# Mutating a helical minibinder against a FeoA-like domain

The target is a ferrous iron transporter FeoA-like domain-containing protein from a Clostridiales bacterium.

Target sequence: MSKNTSGFPLSFANAGETYEVAGIFGDEKTAKHLREIGFYNGATIEVESKTHGGTMVKIGDTKLALDTGICNHIYVKELTKTEEEGLEM

Starting binder, 79 residues: SEEAEVEEIFREMLRPFRTFRERGLLSENVYAMYKQLERASKRASPEEKRSKLEGFKENLDLFPEEHRAPFRRILARLQ

Computed backbone of the complex, before any changes:
Amino acid sequence: MSKNTSGFPLSFANAGETYEVAGIFGDEKTAKHLREIGFYNGATIEVESKTHGGTMVKIGDTKLALDTGICNHIYVKELTKTEEEGLEM
Amino acid sequence: SEEAEVEEIFREMLRPFRTFRERGLLSENVYAMYKQLERASKRASPEEKRSKLEGFKENLDLFPEEHRAPFRRILARLQ
């Protein structure tokens, strides 16, 4: 399946950057659980750090360590505040 | 060193992306992903680059089947 939708997997997000949840893909049970803990469309995710095997994120008031499997299910896109292309603010 | 190997693998991984971009073959979301990876090439630590490569191994289905082979070959070097 070649997904041609908004966003890209959280796995490719960069540490120190903030993103917006664009969607959750995978079985519905997994998607439901992720939405319940804060990964709903439009939610803001701050990527705190990346280590081997995991990504530390903050979503809402919650900090979570997400393994690669979970990060592959969460799609995100760049936040655009006043612009979106190449602007460093 | 392991860090040097990760850096080389990451750099090599970007080459097929650039080729596909030049040929207009990247979907909008894959192009957005590519921009993240290019940014990372200049700033990310080897540990972060390894994390991205591990994720990439699991996301080759973002590409049409006929475009996946170059990435598979490169990623096979990752332990």

The site includes the target's loop residues G7 to P9, helical F12 and N72, the strand carboxylate E17, nearby E78, and the K50 to H52 segment. The binder faces it with helices 2 and 3. All structures and binding outcomes here are computed, and none has been measured.

Each step mutates the working design, the best so far, and is compared with it. Residues belong to the binder unless assigned to the target.

## Across helices 2 and 3

Step 1 combines L37Q, E47V and E58V. L37 grazes target F12, E58 grazes target N72, and E47 rests against target T51 while hydrogen-bonding to the backbone of target H52. With the working design as the baseline, these mutations sharply lower predicted affinity. No reliable complex emerges. Valine cannot make the side-chain hydrogen bond of E47, which is one possible cause.

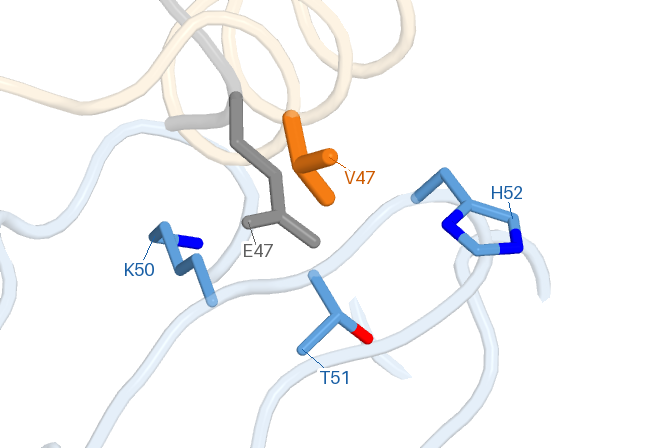
E47V near target K50, T51 and H52, with the variant laid onto the earlier pose: old side chain gray, new one orange, target residues blue. Only one of the repeated predictions is pictured each time, with dashes for its possible hydrogen bonds; the text goes by what most predictions agree on, which may be fewer bonds.

Step 2 makes A40L, N59T and L62Q. A40 lightly touches target N14, N59 contacts target F12 and hydrogen-bonds to target N72, and L62 lies against target P9. Predicted binding after these mutations is greatly reduced, and the binder's placement becomes uncertain. Threonine may be too short to reach target N72, and glutamine may suit the nonpolar proline ring poorly.

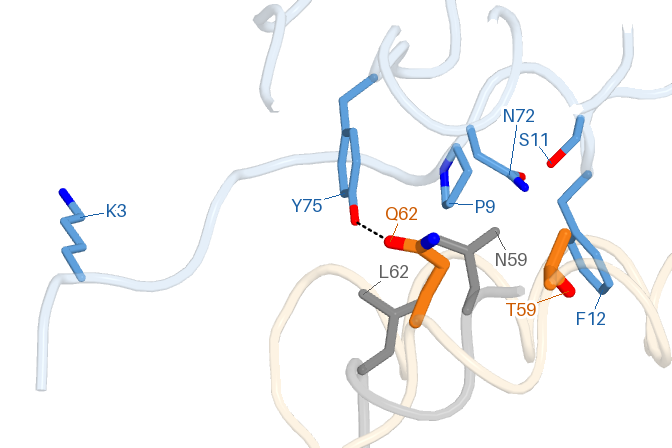
N59T and L62Q near target P9, F12 and N72.

Step 3 makes A32L, A40G and K52Q. A32 contacts target F8, and A40 skims target N14. K52 lies along target F12 and N14, hydrogen-bonds to target N14 and the A13 backbone, and sits near the like charge of target K50. Modelled binding remains comparable, so the working design stays. L32 also reaches target G7, while Q52 bonds to target N14 and the F12 backbone. Relief of charge repulsion may offset the loss of lysine's packing.

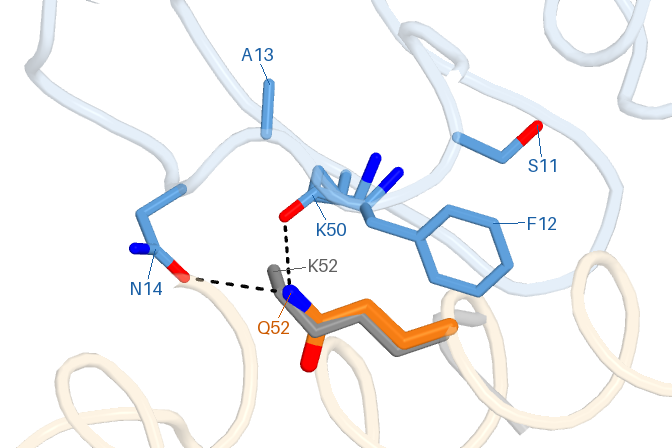
K52Q near target F12, A13, N14 and K50.

## Helix 3 beside target H52 and F12

Step 4 shortens two acids with E47D and E54D. E47 meets target T51 and the H52 backbone, whereas E54 has no lasting contact. Once these mutations are introduced, the binder becomes a tighter binder in the prediction, and both are carried forward. D47 keeps those contacts, lies against target H52, and adds hydrogen bonds to it, including one between backbones. D54 just brushes that histidine. The shorter side chain at 47 plausibly allows a closer approach to this loop.

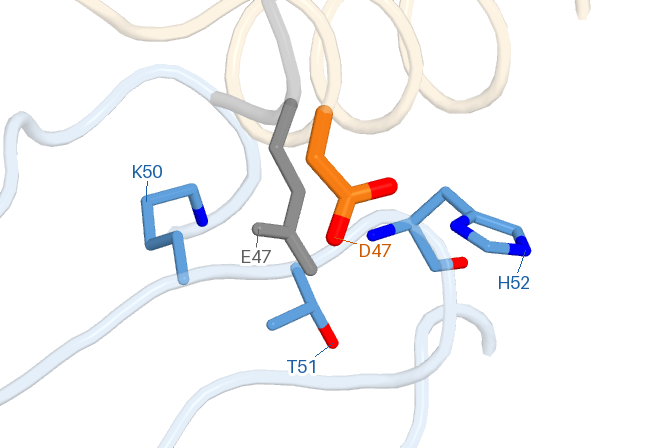
E47D near target K50, T51 and H52.

Step 5 pairs D47L with F56Y. D47 holds target T51 and H52, and F56 sits against target F12. Relative to the working design, the pair lowers predicted affinity steeply. The binder finds no dependable position. Leucine removes a hydrogen-bonding carboxylate, and tyrosine brings a hydroxyl into a nonpolar contact, so either could be responsible.

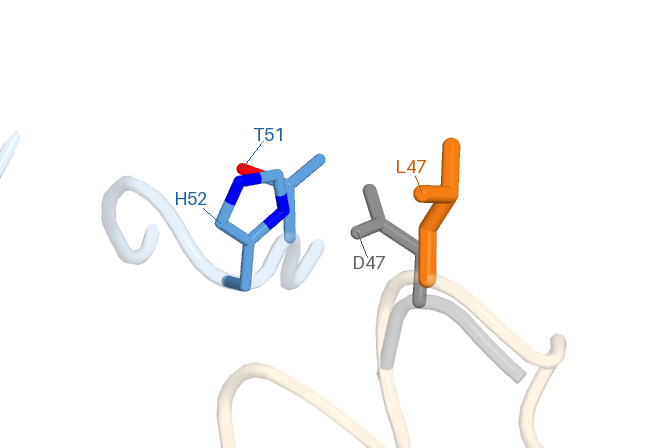
D47L near target T51 and H52, with the variant laid onto the earlier pose.

## The target's G7 to F12 stretch

Step 6 makes N29T, S51A and G55A. N29 touches target G7 and hydrogen-bonds to its backbone, S51 bonds to the target T51 backbone and contacts target H52, and G55 only skims target S11, F12 and N72. Computed binding is improved, and all three mutations join the working design.

T29 keeps the bond to target G7 and leans on target F8, while M33 shifts from target F8 to P9. A55 now meets target F12, although A51 retains only faint contacts. Alanine favors helices more than glycine or serine does, so a steadier helix 3 may contribute alongside the new packing.

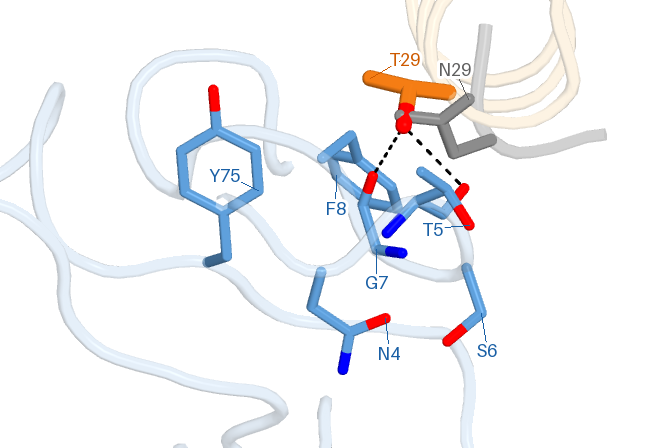
N29T near target T5, G7 and F8.

Step 7 makes T29V, R43N and K52V. T29 engages target G7 and F8, R43 forms a salt bridge with target E17, and K52 contacts target F12 and bonds to target A13 and N14. Predicted binding deteriorates greatly. V29 and V52 make only glancing contacts, N43 makes none that persist, and D47 and E48 lose their bonds to the target backbone. Valine resembles threonine in shape but lacks its hydroxyl, one of several polar losses that probably add up.

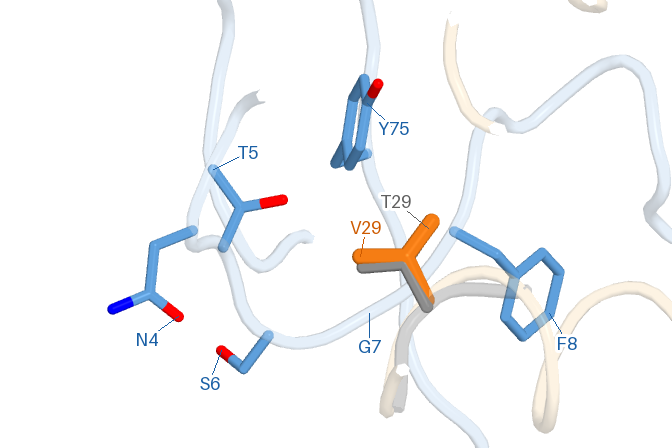
T29V near target T5, G7 and F8.

## The acidic patch and its flanks

Step 8 makes R39L, R43M and A55L. R39 forms salt bridges with target E17 and E78, R43 pairs with target E17, and A55 sits against target F12. With these mutations, the binder is expected to be much weaker. Its modelled position is unreliable. Neither replacement for arginine can complement the acidic patch, and leucine may be too large for the space at 55.

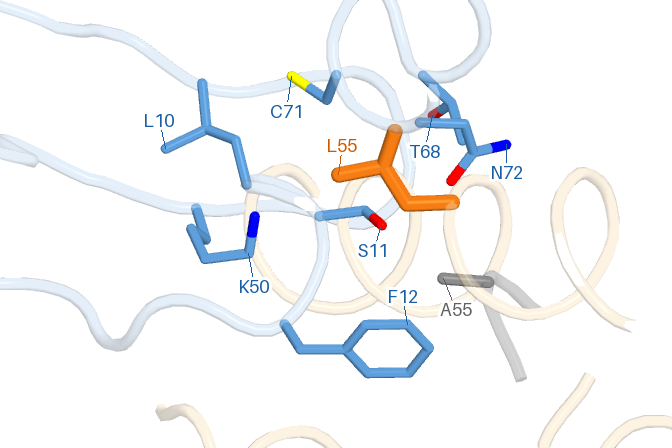
A55L near target S11, F12, T68 and N72, with the variant laid onto the earlier pose.

Step 9 makes R39E, D47T and R50H. R39 bridges target E17 and E78, D47 engages target T51 and H52, and R50 lies against target H52. Against the working design, this set lowers predicted affinity. E39 merely grazes target N14, T47 grazes target H52, and H50 has no stable partner. D54 also loses a hydrogen bond to target H52. Charge reversal beside the glutamates and a looser hold on the histidine are both likely costs.

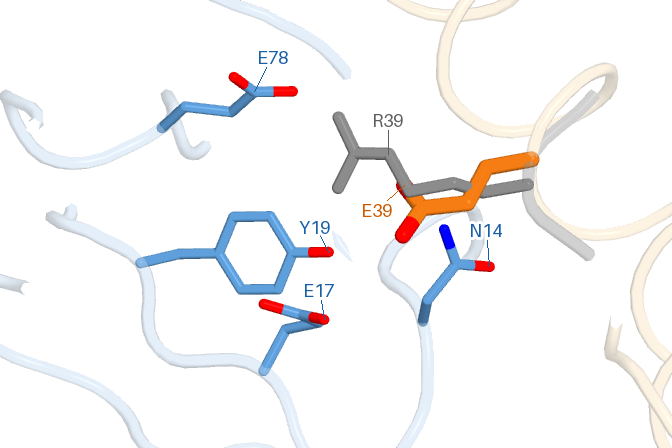
R39E near target N14, E17, Y19 and E78.

Step 10 makes R39K, R50P and L62F, at positions that contact target E17 and E78, target H52, and target P9, respectively. Predicted binding is severely reduced, with no trustworthy arrangement of the chains. Lysine keeps the charge but lacks arginine's broad hydrogen-bonding head. It cannot be blamed alone, since proline may disrupt helix 3 and phenylalanine may crowd target P9.

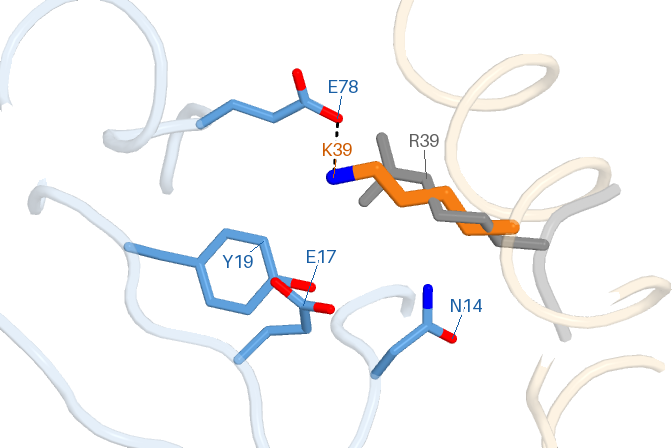
R39K near target N14, E17, Y19 and E78.

## Polar contacts from target N14 to H52

Step 11 makes E48Q, A51V and D54E. E48 hydrogen-bonds to the target A15 backbone and lies along target K50, A51 skims target T51 and H52, and D54 bonds to target H52. Modelled binding deteriorates. V51 gains packing with target K50 and T51, but Q48 only brushes target A15, E54 disengages, and D47 loses target T51. The extra bulk apparently does not repay the lost polar contacts.

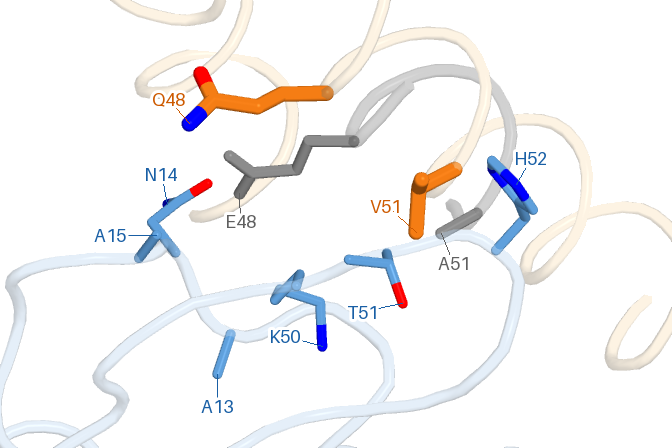
A51V and E48Q near target A15, K50, T51 and H52.

Step 12 makes E28S, Q36N and L62K. E28 contacts target S6, and L62 contacts target P9. Q36 lies against target F8, F12 and Y19 and hydrogen-bonds to target N14, Y19 and E78. Once mutated, the binder is predicted to be far weaker. No convincing complex forms. Asparagine may be too short to span the partners of Q36, and lysine puts a charge beside the proline.

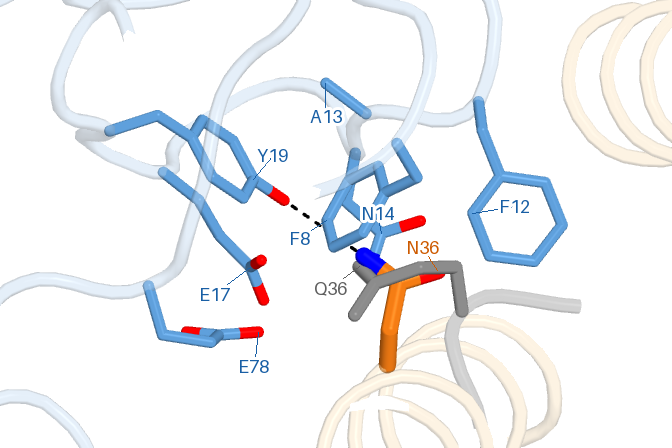
Q36N near target F8, F12, N14, Y19 and E78.

## Around target F12 and E78

Step 13 makes M33I, K35R and E38R. M33 contacts target P9 and F12, K35 scarcely reaches target E78, and E38 has no regular partner. With the working design as the baseline, the set raises predicted affinity, and all three mutations are kept.

I33 lies against target F8 and F12, and R35 forms a salt bridge with target E78. R38 makes no steady contact, though it adds positive charge to the helix facing the acidic patch. The new bridge plausibly helps outweigh losses elsewhere, including the contact of Q36 with target Y19 and the bond from D47 to the target H52 backbone.

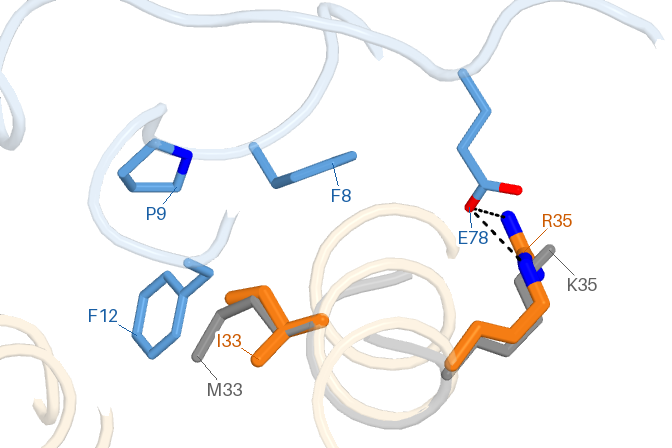
M33I and K35R near target F8, P9, F12 and E78.

Step 14 pairs K52N with F56V. K52 hydrogen-bonds to target N14 and the A13 backbone, and F56 contacts target F12. Computed binding is improved, and the pair enters the working design. N52 bonds to target K50, while V56 still meets target F12. That target residue also gains packing from L37 and a backbone hydrogen bond from Q36, although T29 and I33 lose target F8. Smaller side chains may let the helices settle around target F12, and asparagine offers target K50 an uncharged partner.

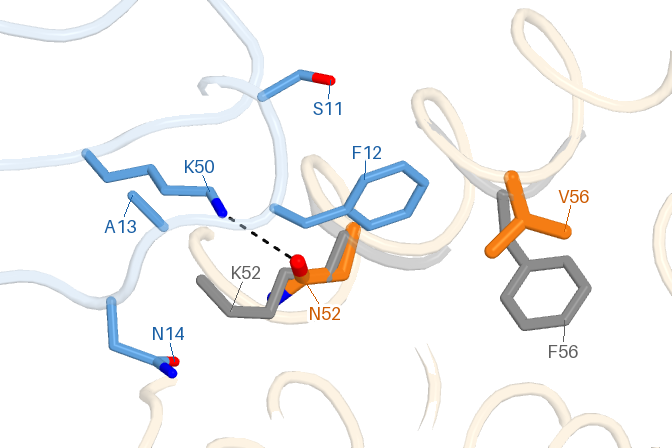
K52N and F56V near target F12, A13, N14 and K50.

Step 15 pairs D47E with V56M. D47 contacts target T51 and H52, bonding to the latter, and V56 contacts target F12. Predicted binding remains comparable, and neither mutation is kept. E47 holds the same neighbors but bonds to the target H52 backbone, and M56 still meets target F12. Either acid seems workable here, which cautions against crediting step 4 to E47D alone.

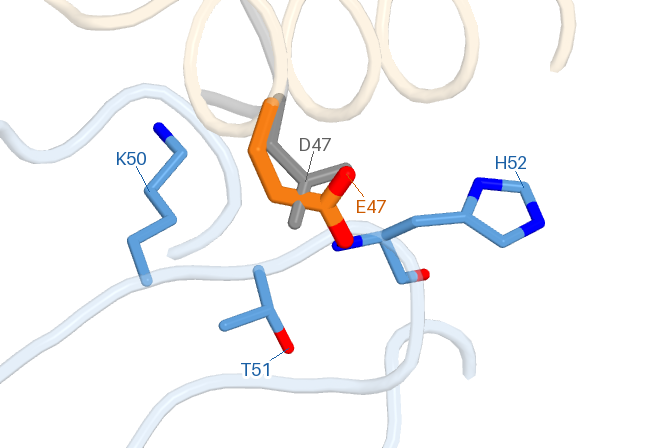
D47E near target K50, T51 and H52.

Step 16 makes A40H, E48Q and V56M. A40 grazes target N14, E48 lies along target K50, and V56 touches target F12. With these mutations, the binder becomes weaker in the prediction. H40 contacts target N14 and bonds to target E17, Q48 moves to target N14 and A15, and M56 stays on target F12. However, T29 loses its bond to target G7, Q36 its backbone bond to target N14, and D47 its contact with target T51. Since V56M is tolerated in step 15, bulk at 40 or lost charge at 48 is the likelier cause.

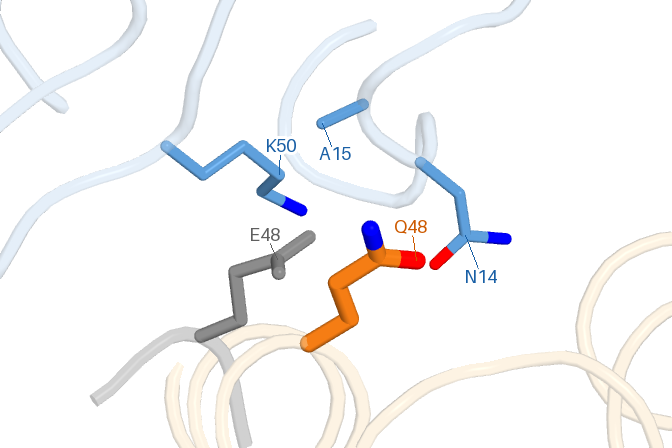
E48Q near target N14, A15 and K50.

## What the target favors

The best design comes from step 14 and carries N29T, M33I, K35R, E38R, E47D, S51A, K52N, E54D, G55A and F56V. It is predicted to bind far better than the start, with a confidently modelled interface.

Final sequence: SEEAEVEEIFREMLRPFRTFRERGLLSETVYAIYRQLRRASKRASPDEKRANLDAVKENLDLFPEEHRAPFRRILARLQ

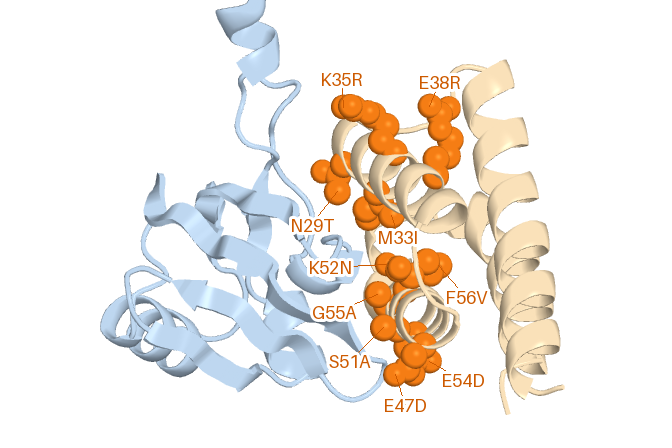
The final complex, with the target pale blue, the binder pale orange, and side chains that differ from the start as orange spheres.

Because mutations arrive in groups, single-position preferences are inferences. The predictions favor a compact nonpolar surface around target F8, P9 and F12, built from A32, I33, L37, A55, V56 and L62, with methionine also tolerated at 56. They favor polar side chains alongside it: T29 for the target G7 backbone, Q36 for target F12 and Y19, and E58 and N59 for target N72.

At the edges, the predictions favor arginines at 35 and 39 facing target E78 and E17. The target's K50 to H52 segment suits acids at 47 and 48, R50, a small residue at 51 and a neutral amide at 52.

The predictions disfavor variants that remove the carboxylate at 47 or 48, replace R39, R43 or L62, shorten Q36, put proline in helix 3, or exceed alanine's size at 40 or 55. New contacts appear to help little when they cost the existing hydrogen bonds and salt bridges around the site.